Client: The target is a GIY-YIG nuclease family protein from Nostoc, with this sequence: MNVKTINPFELPSLPLDNYLQLPSYQAIYFVFSEDEIAYIGKTKNLTQRLKAHNRRKQFTKMGDKTRIAWLECSDTQLLGQIETALINYFKPRLNGTNNPDASKRINTILSSEVYELVKNLAGIERRSQSQTAAILIEEALEARNLLQKNSLTDKGKGTA

The starting minibinder has 93 residues: GRTLTIKAPAGLSANATKKYLKDQVKAISSLMSGKSTKELEDIIDDLFDDKDFRRQAEKSPMTIEIHLDKNGNILDVDIDMKYDPKAKLLKNQ

This is the structural model for those sequences.
């Protein structure tokens, strides 16, 4: 399956507070913070997963506009493959983290031209500007052979 | 309603923690007012299919609070984990 054809913003969704109304079937789910995909997961039972999510307090703190979108998938083997591919493509900020404090911030000043390129790419790829910048930095470091091969996926995450 | 609490230590493998939690859930079956423990077991199975959760479970003690109504139905489950990025599995890891 080509995950580039999936637009999570067009999938069915509900506010996080309405999680008891989520379907009970097997699915990939997306946690949105406003216009950003903050987390991607898989579950055999979506409603049940949200009843008992280890990150539920974290999601609640993201604000009143937090939403859950989902993609039904009855094939258990495919479920894991789709989740992995979507996480690798969208690189949601919460996946792979255990503590928000594990991430570090840097501040930088960009020329207007570079800023607009990052902003446009973020919109096209449906990521925050911050996530987009982080991905571009990681790709540049990889091109200089300064990173581990965890971005070897080469699943066509080639670049705008 | 009532609250049932299960605590698991840090330092066990993810698989060992999963088994421990499922055993604890089965042991509390009489407190479920005649309800099957299957939903809780399914919750635990689904949690431990998450790679991020598995890593967290190995490095964090956790407290699981199961909130039940008067009929024994699960209202929600609150999972509290104190992840320590400096923590390691027990010395034999």
């Amino acid at each position: 399956m080509n995950v580039k054809t999936i637009n999570p913003f067009e999938l069915p969704s509900l506010p996080l507070d309405n999680y008891l109304q989520l379907p009970s079937y097997q699915a990939i789910y997306f946690v949105f913070s406003e216009d950003e995909i903050a987390y991607i997961g898989k579950t055999k039972n979506l409603t049940q997963r949200l009843k008992a999510h280890n990150r539920r307090k974290q999601f609640t703190k993201m604000g009143d506009k937090t939403r859950i979108a989902w993609l039904e998938c009855s094939d258990t083997q495919l479920l894991g493959q789709i989740e992995t591919a979507l996480i690798n493509y969208f690189k949601p900020r919460l996946n792979g983290t255990n503590n928000p404090d594990a991430s570090k911030r840097i501040n930088t000043i960009l020329s207007s031209e570079v800023y607009e390129l990052v902003k446009n790419l973020a919109g096209i790829e449906r990521r925050s500007q911050s996530q987009t910048a982080a991905i571009l930095i990681e790709e540049a470091l990889e091109a200089r052979n300064l990173l581990q091969k965890n971005s070897l996926t080469d699943k066509g995450k080639g670049t705008a | 309603g009532r609250t049932l609490t299960i605590k698991a230590p840090a330092g066990l493998s993810a698989n060992a923690t999963k088994k421990y939690l499922k055993d604890q859930v089965k042991a509390i079956s009489s407190l479920m007012s005649g309800k099957s423990t299957k939903e809780l077991e399914d919750i635990i199975d689904d949690l431990f299919d998450d790679k991020d959760f598995r890593r967290q479970a190995e490095k964090s003690p956790m407290t699981i609070e199961i909130h039940l109504d008067k009929n024994g139905n699960i209202l929600d489950v609150d999972i509290d984990m104190k992840y320590d990025p400096k923590a390691k599995l027990l010395k034999n890891q």

Where does it sit?

Consultant: On a basic, polar surface. Binder helix 2 lies along target K42 to A52, helix 3 meets target N54, R55 and the loop around G96, and strand 3 bonds to the backbone of target K51. All structures and binding effects here are computed, not measured.

Client: Taking that design as the reference, what do the binder swaps E39->K, D78->E and Y83->R do?

Consultant: They are predicted to weaken binding greatly. E39 forms a salt bridge with target K51, D78 grazes target R56, and Y83 rests against and hydrogen-bonds to target N98. The mutant has no reliable pose. Added positive charge may repel this basic site, but no swap is isolated.

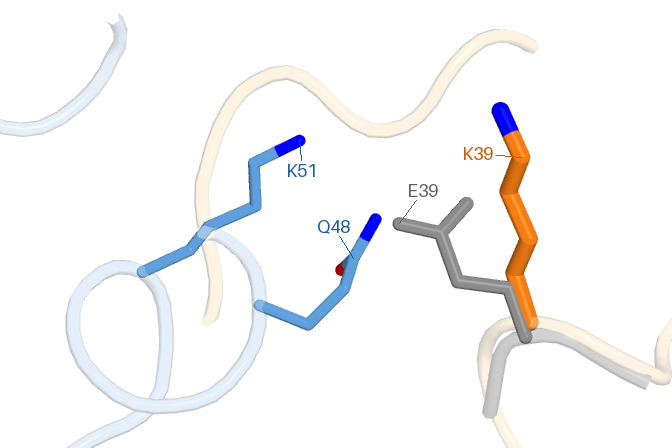
E39->K near target Q48 and K51, with the old side chain gray, the new one orange and target residues blue. Here and below, any dashes link polar atoms that lie close in one sampled model; the text counts only contacts that most of the models share.

Client: And M81->F, in strand 3?

Consultant: Predicted affinity decreases. Methionine brushes target N54, whereas phenylalanine finds no lasting contact, perhaps because its rigid ring adapts less easily.

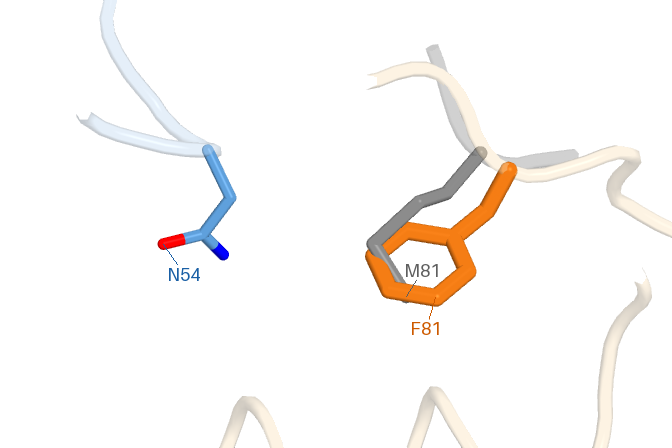
M81->F beside target N54.

Client: What about E39->Y?

Consultant: It is predicted to diminish binding. Neutral tyrosine cannot replace the salt bridge to target K51, which may explain why the binder's placement becomes uncertain.

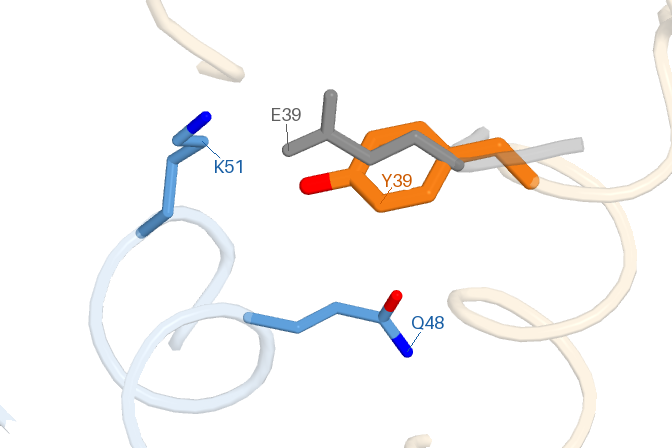
E39->Y with target Q48 and K51.

Client: How do D42->N, D52->H and F53->L fare?

Consultant: That mutant is far inferior by the score. In the reference, D42 skims target Q48. On helix 3, D52 pairs with target R55 and bonds to the target's G96 backbone, while F53 leans on target N54. No dependable pose remains, plausibly because both negative charge and aromatic packing are removed.

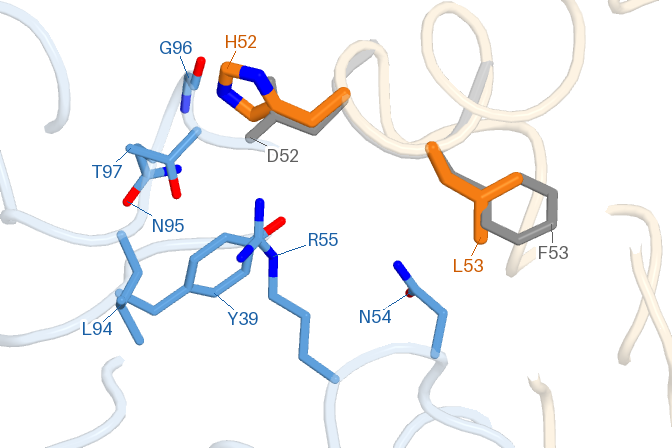
D52->H and F53->L, overlaid on the reference pose, near target N54, R55 and G96.

Client: What does G34->D do in helix 2?

Consultant: It is predicted to strengthen binding, and this mutant becomes the reference. The pose shifts, but neither residue steadily touches the target, so contacts don't explain the gain. Extra negative charge might suit the basic surface from a distance.

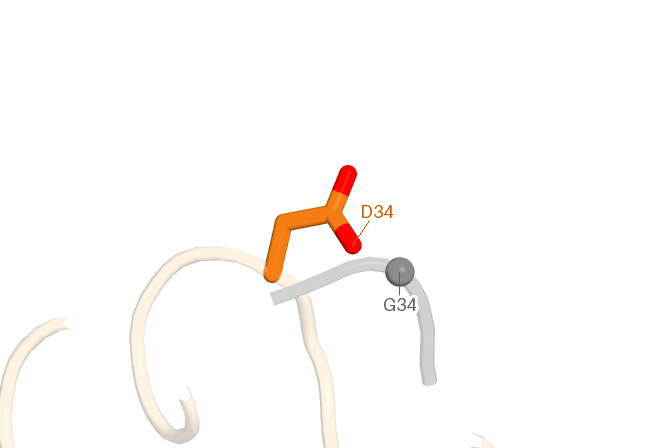
G34->D, with no target residue near enough to draw.

Client: And D84->A, A87->Q and L89->F, in the tail loop?

Consultant: Together they are predicted to be damaging. None holds the target before or after, yet the binder moves. E39 gains packing against target Q48, and D52 against target G96, while Q56 loses its hydrogen bond to target N54. That loss may outweigh the packing.

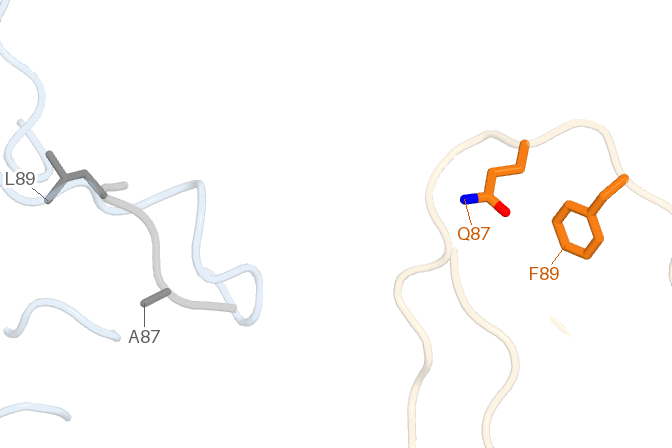
L89->F and A87->Q, with the old binder overlaid on the new pose and no target residue nearby.

Client: What happens with E39->S?

Consultant: Predicted affinity decreases sharply. Serine hydrogen-bonds to target Q48, but the salt bridge to target K51 disappears, as does binder I74's backbone bond to that lysine in the shifted pose. As with tyrosine, a neutral hydroxyl seems a poor substitute for the charge.

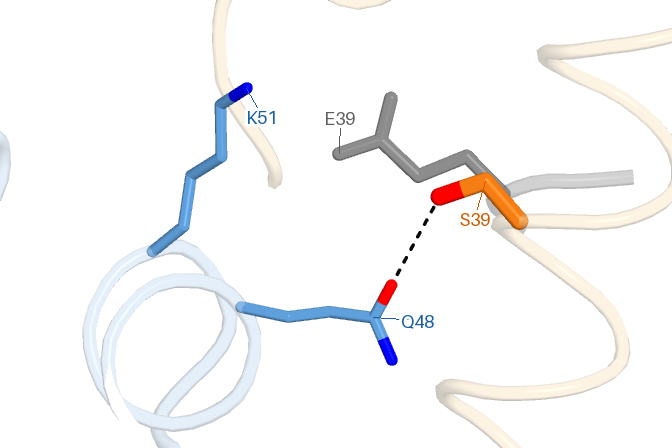
E39->S beside target Q48 and K51.

Client: How about K86->R, A87->K and K88->N?

Consultant: This mutant is inferior by the score. K88's faint touch on target N99 goes, and none of the new residues engages the target. The binder resettles, with D52 against target G96 but without Q56's bond to target N54, a possible indirect cost.

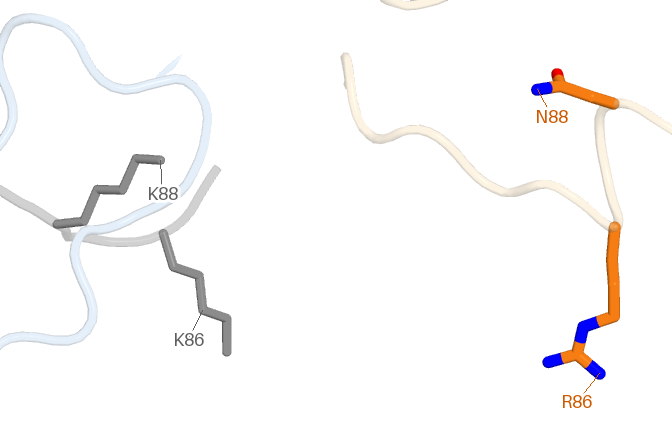
K88->N and K86->R, with the old binder overlaid on the new pose and no target residue in range.

Client: What of D46->S, D50->A and L89->V?

Consultant: They are predicted to be severely damaging. D46 packs against and hydrogen-bonds to target T43, and also bonds to the target's K44 backbone. D50 bonds to target Y39 and pairs with target R49, despite lying near the like-charged target E83. L89 has no stable contact. The mutant cannot be placed reliably, and the lost acids are the likeliest cause.

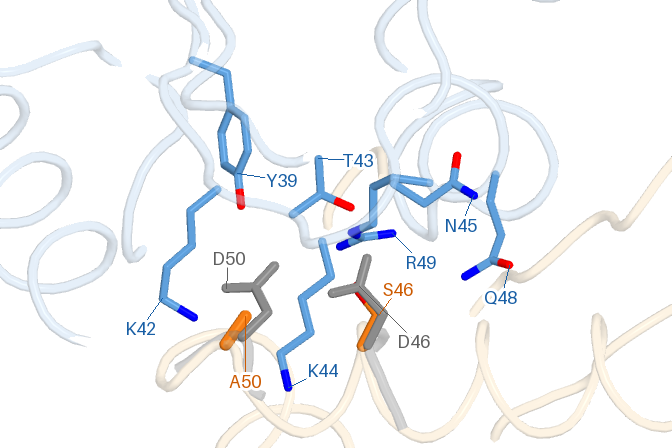
D46->S and D50->A, overlaid on the reference pose, near target Y39, T43, K44 and R49.

Client: And A87->L alone?

Consultant: It is predicted to weaken binding. Neither side chain holds the target, but the pose changes, breaking hydrogen bonds from Q56 to target N54 and from I74's backbone to target K51. Why this tail swap moves the binder is unclear.

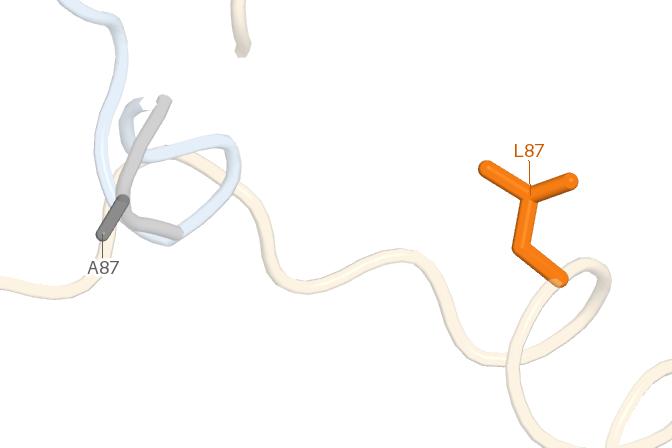
A87->L, with the old binder overlaid on the new pose and no target residue close by.

Client: What does Q56->H do?

Consultant: Predicted affinity decreases. Glutamine hydrogen-bonds to target N54, whereas histidine lies against target T97 and N98. The binder shifts and I74 loses its backbone bond to target K51, so the new packing apparently fails to repay the polar contacts.

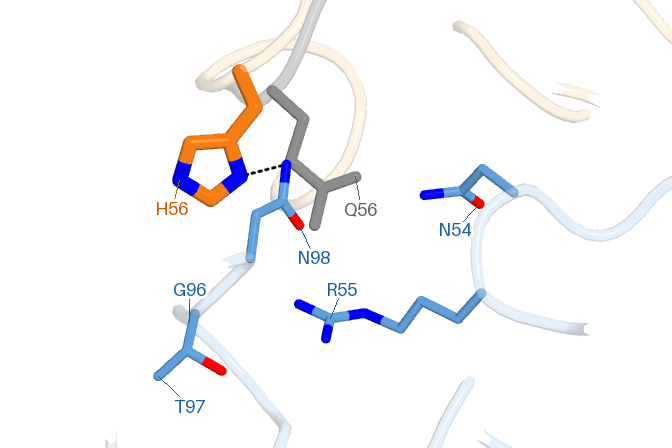
Q56->H among target N54, T97 and N98.

Client: And P85->L, in the tail?

Consultant: That swap is predicted to diminish binding. Proline has no steady contact, and leucine only grazes target N99, while Q56's bond to target N54 is lost as the pose moves. Proline's rigidity may help position the tail.

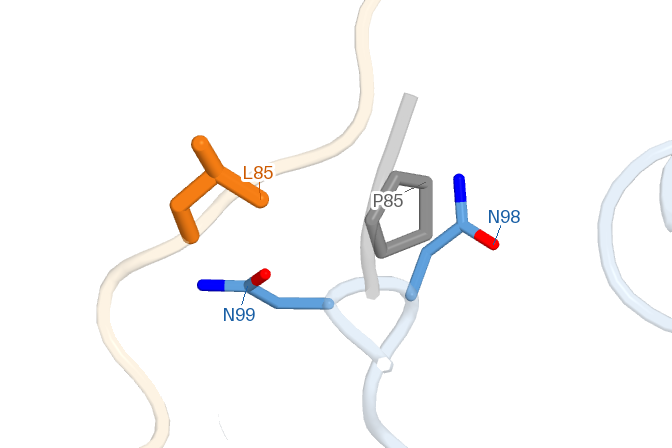
P85->L near target N98 and N99, with the old binder overlaid on the new pose.

Client: How do T17->I, K59->Y and K91->N fare?

Consultant: They are predicted to boost binding, and all three join G34->D in the reference. On helix 3, K59 merely brushes target N98, whereas Y59 packs against target P100. In the adjusted pose, binder R55 gains packing with target N99 and a salt bridge to target D101. Position 17, in helix 1, stays out of steady contact, and position 91 loses a faint touch on target N150. Aromatic rings pack well against proline, so tyrosine is a plausible contributor, though its effect is not isolated.

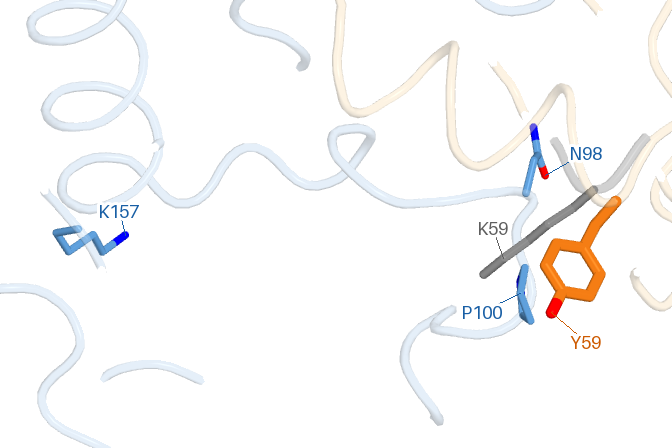
K59->Y with target N98, P100 and K157.

Client: What about D42->Q, D49->P and V77->I?

Consultant: Predicted affinity decreases steeply. D42 only skims target Q48, but D49 pairs with target K44 and bonds through its backbone to target K42. V77 sits against target A52, its backbone bonding to target K51 and R56. No trustworthy pose emerges. Proline could distort helix 2, and isoleucine could crowd the strand.

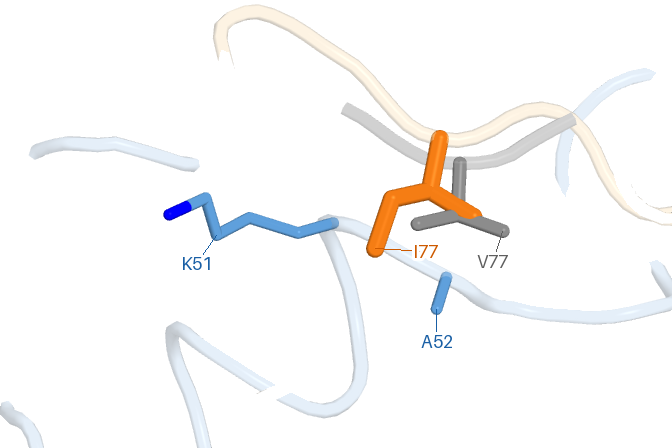
V77->I, overlaid on the reference pose, beside target K51 and A52.

Client: And I79->V?

Consultant: It is inferior by the score. Valine still packs against target N54, but binder V77 loses its backbone bond to target K51. Isoleucine's extra carbon may help keep strand 3 seated.

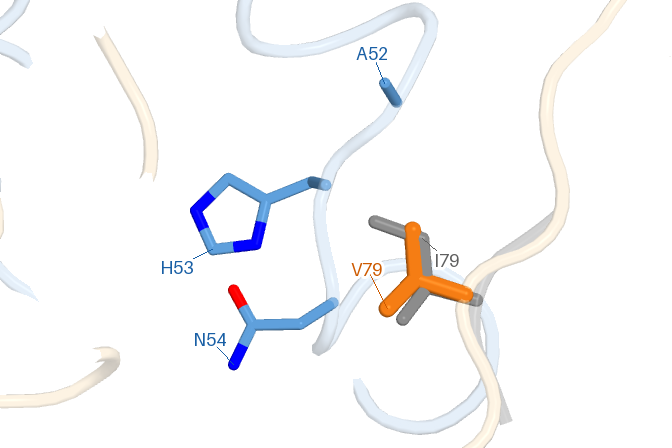
I79->V near target A52, H53 and N54.

Client: What do L47->F, F53->N and I79->P do?

Consultant: They are predicted to weaken binding drastically. L47 lightly touches target R49, A52 and N54, while F53 and I79 both press against that asparagine. The mutant has no convincing placement. Phenylalanine may crowd the site, asparagine gives up a nonpolar ring, and proline may disrupt the strand, but their shares cannot be separated.

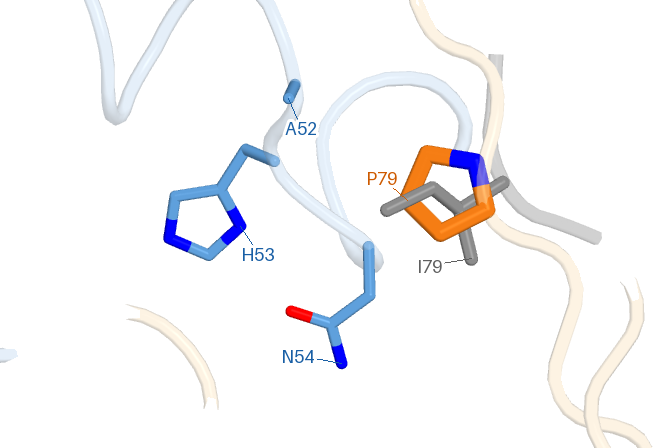
I79->P near target A52, H53 and N54.

Client: Which design is best overall?

Consultant: The one carrying T17->I, G34->D, K59->Y and K91->N. It is far superior to the start by the score, with a confidently predicted interface: GRTLTIKAPAGLSANAIKKYLKDQVKAISSLMSDKSTKELEDIIDDLFDDKDFRRQAEYSPMTIEIHLDKNGNILDVDIDMKYDPKAKLLNNQ

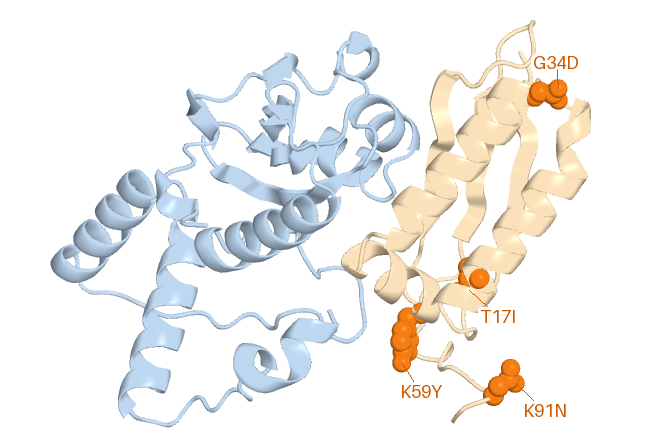
The final complex, with the target pale blue, the binder pale orange and side chains that differ from the start as orange spheres.

Client: So what does this target want from a binder?

Consultant: The predictions favor acids facing its basic residues: binder E39, D49, D50, D52 and D78 opposite target K51, K44, R49, R55 and R56, respectively. Of these, only E39 is supported by single swaps. They also favor hydrogen bonds from D46 to target T43, from Q56 to target N54, and from the I74 and V77 backbones to target K51.

For packing, they favor nonpolar I43 and V77 against target A52, and bulky F53 and I79 against target N54. At the target's N99 to D101 loop, an aromatic at binder position 59 and the binder's positively charged R55 appear useful.

They disfavor removing interface acids, shortening I79, putting rings at binder positions 56 or 81, and probably placing proline in the contacting helix or strand. The tail also calls for care: swaps at binder positions 84 to 89 can shift the modelled pose and cost hydrogen bonds elsewhere, even when they hardly touch the target.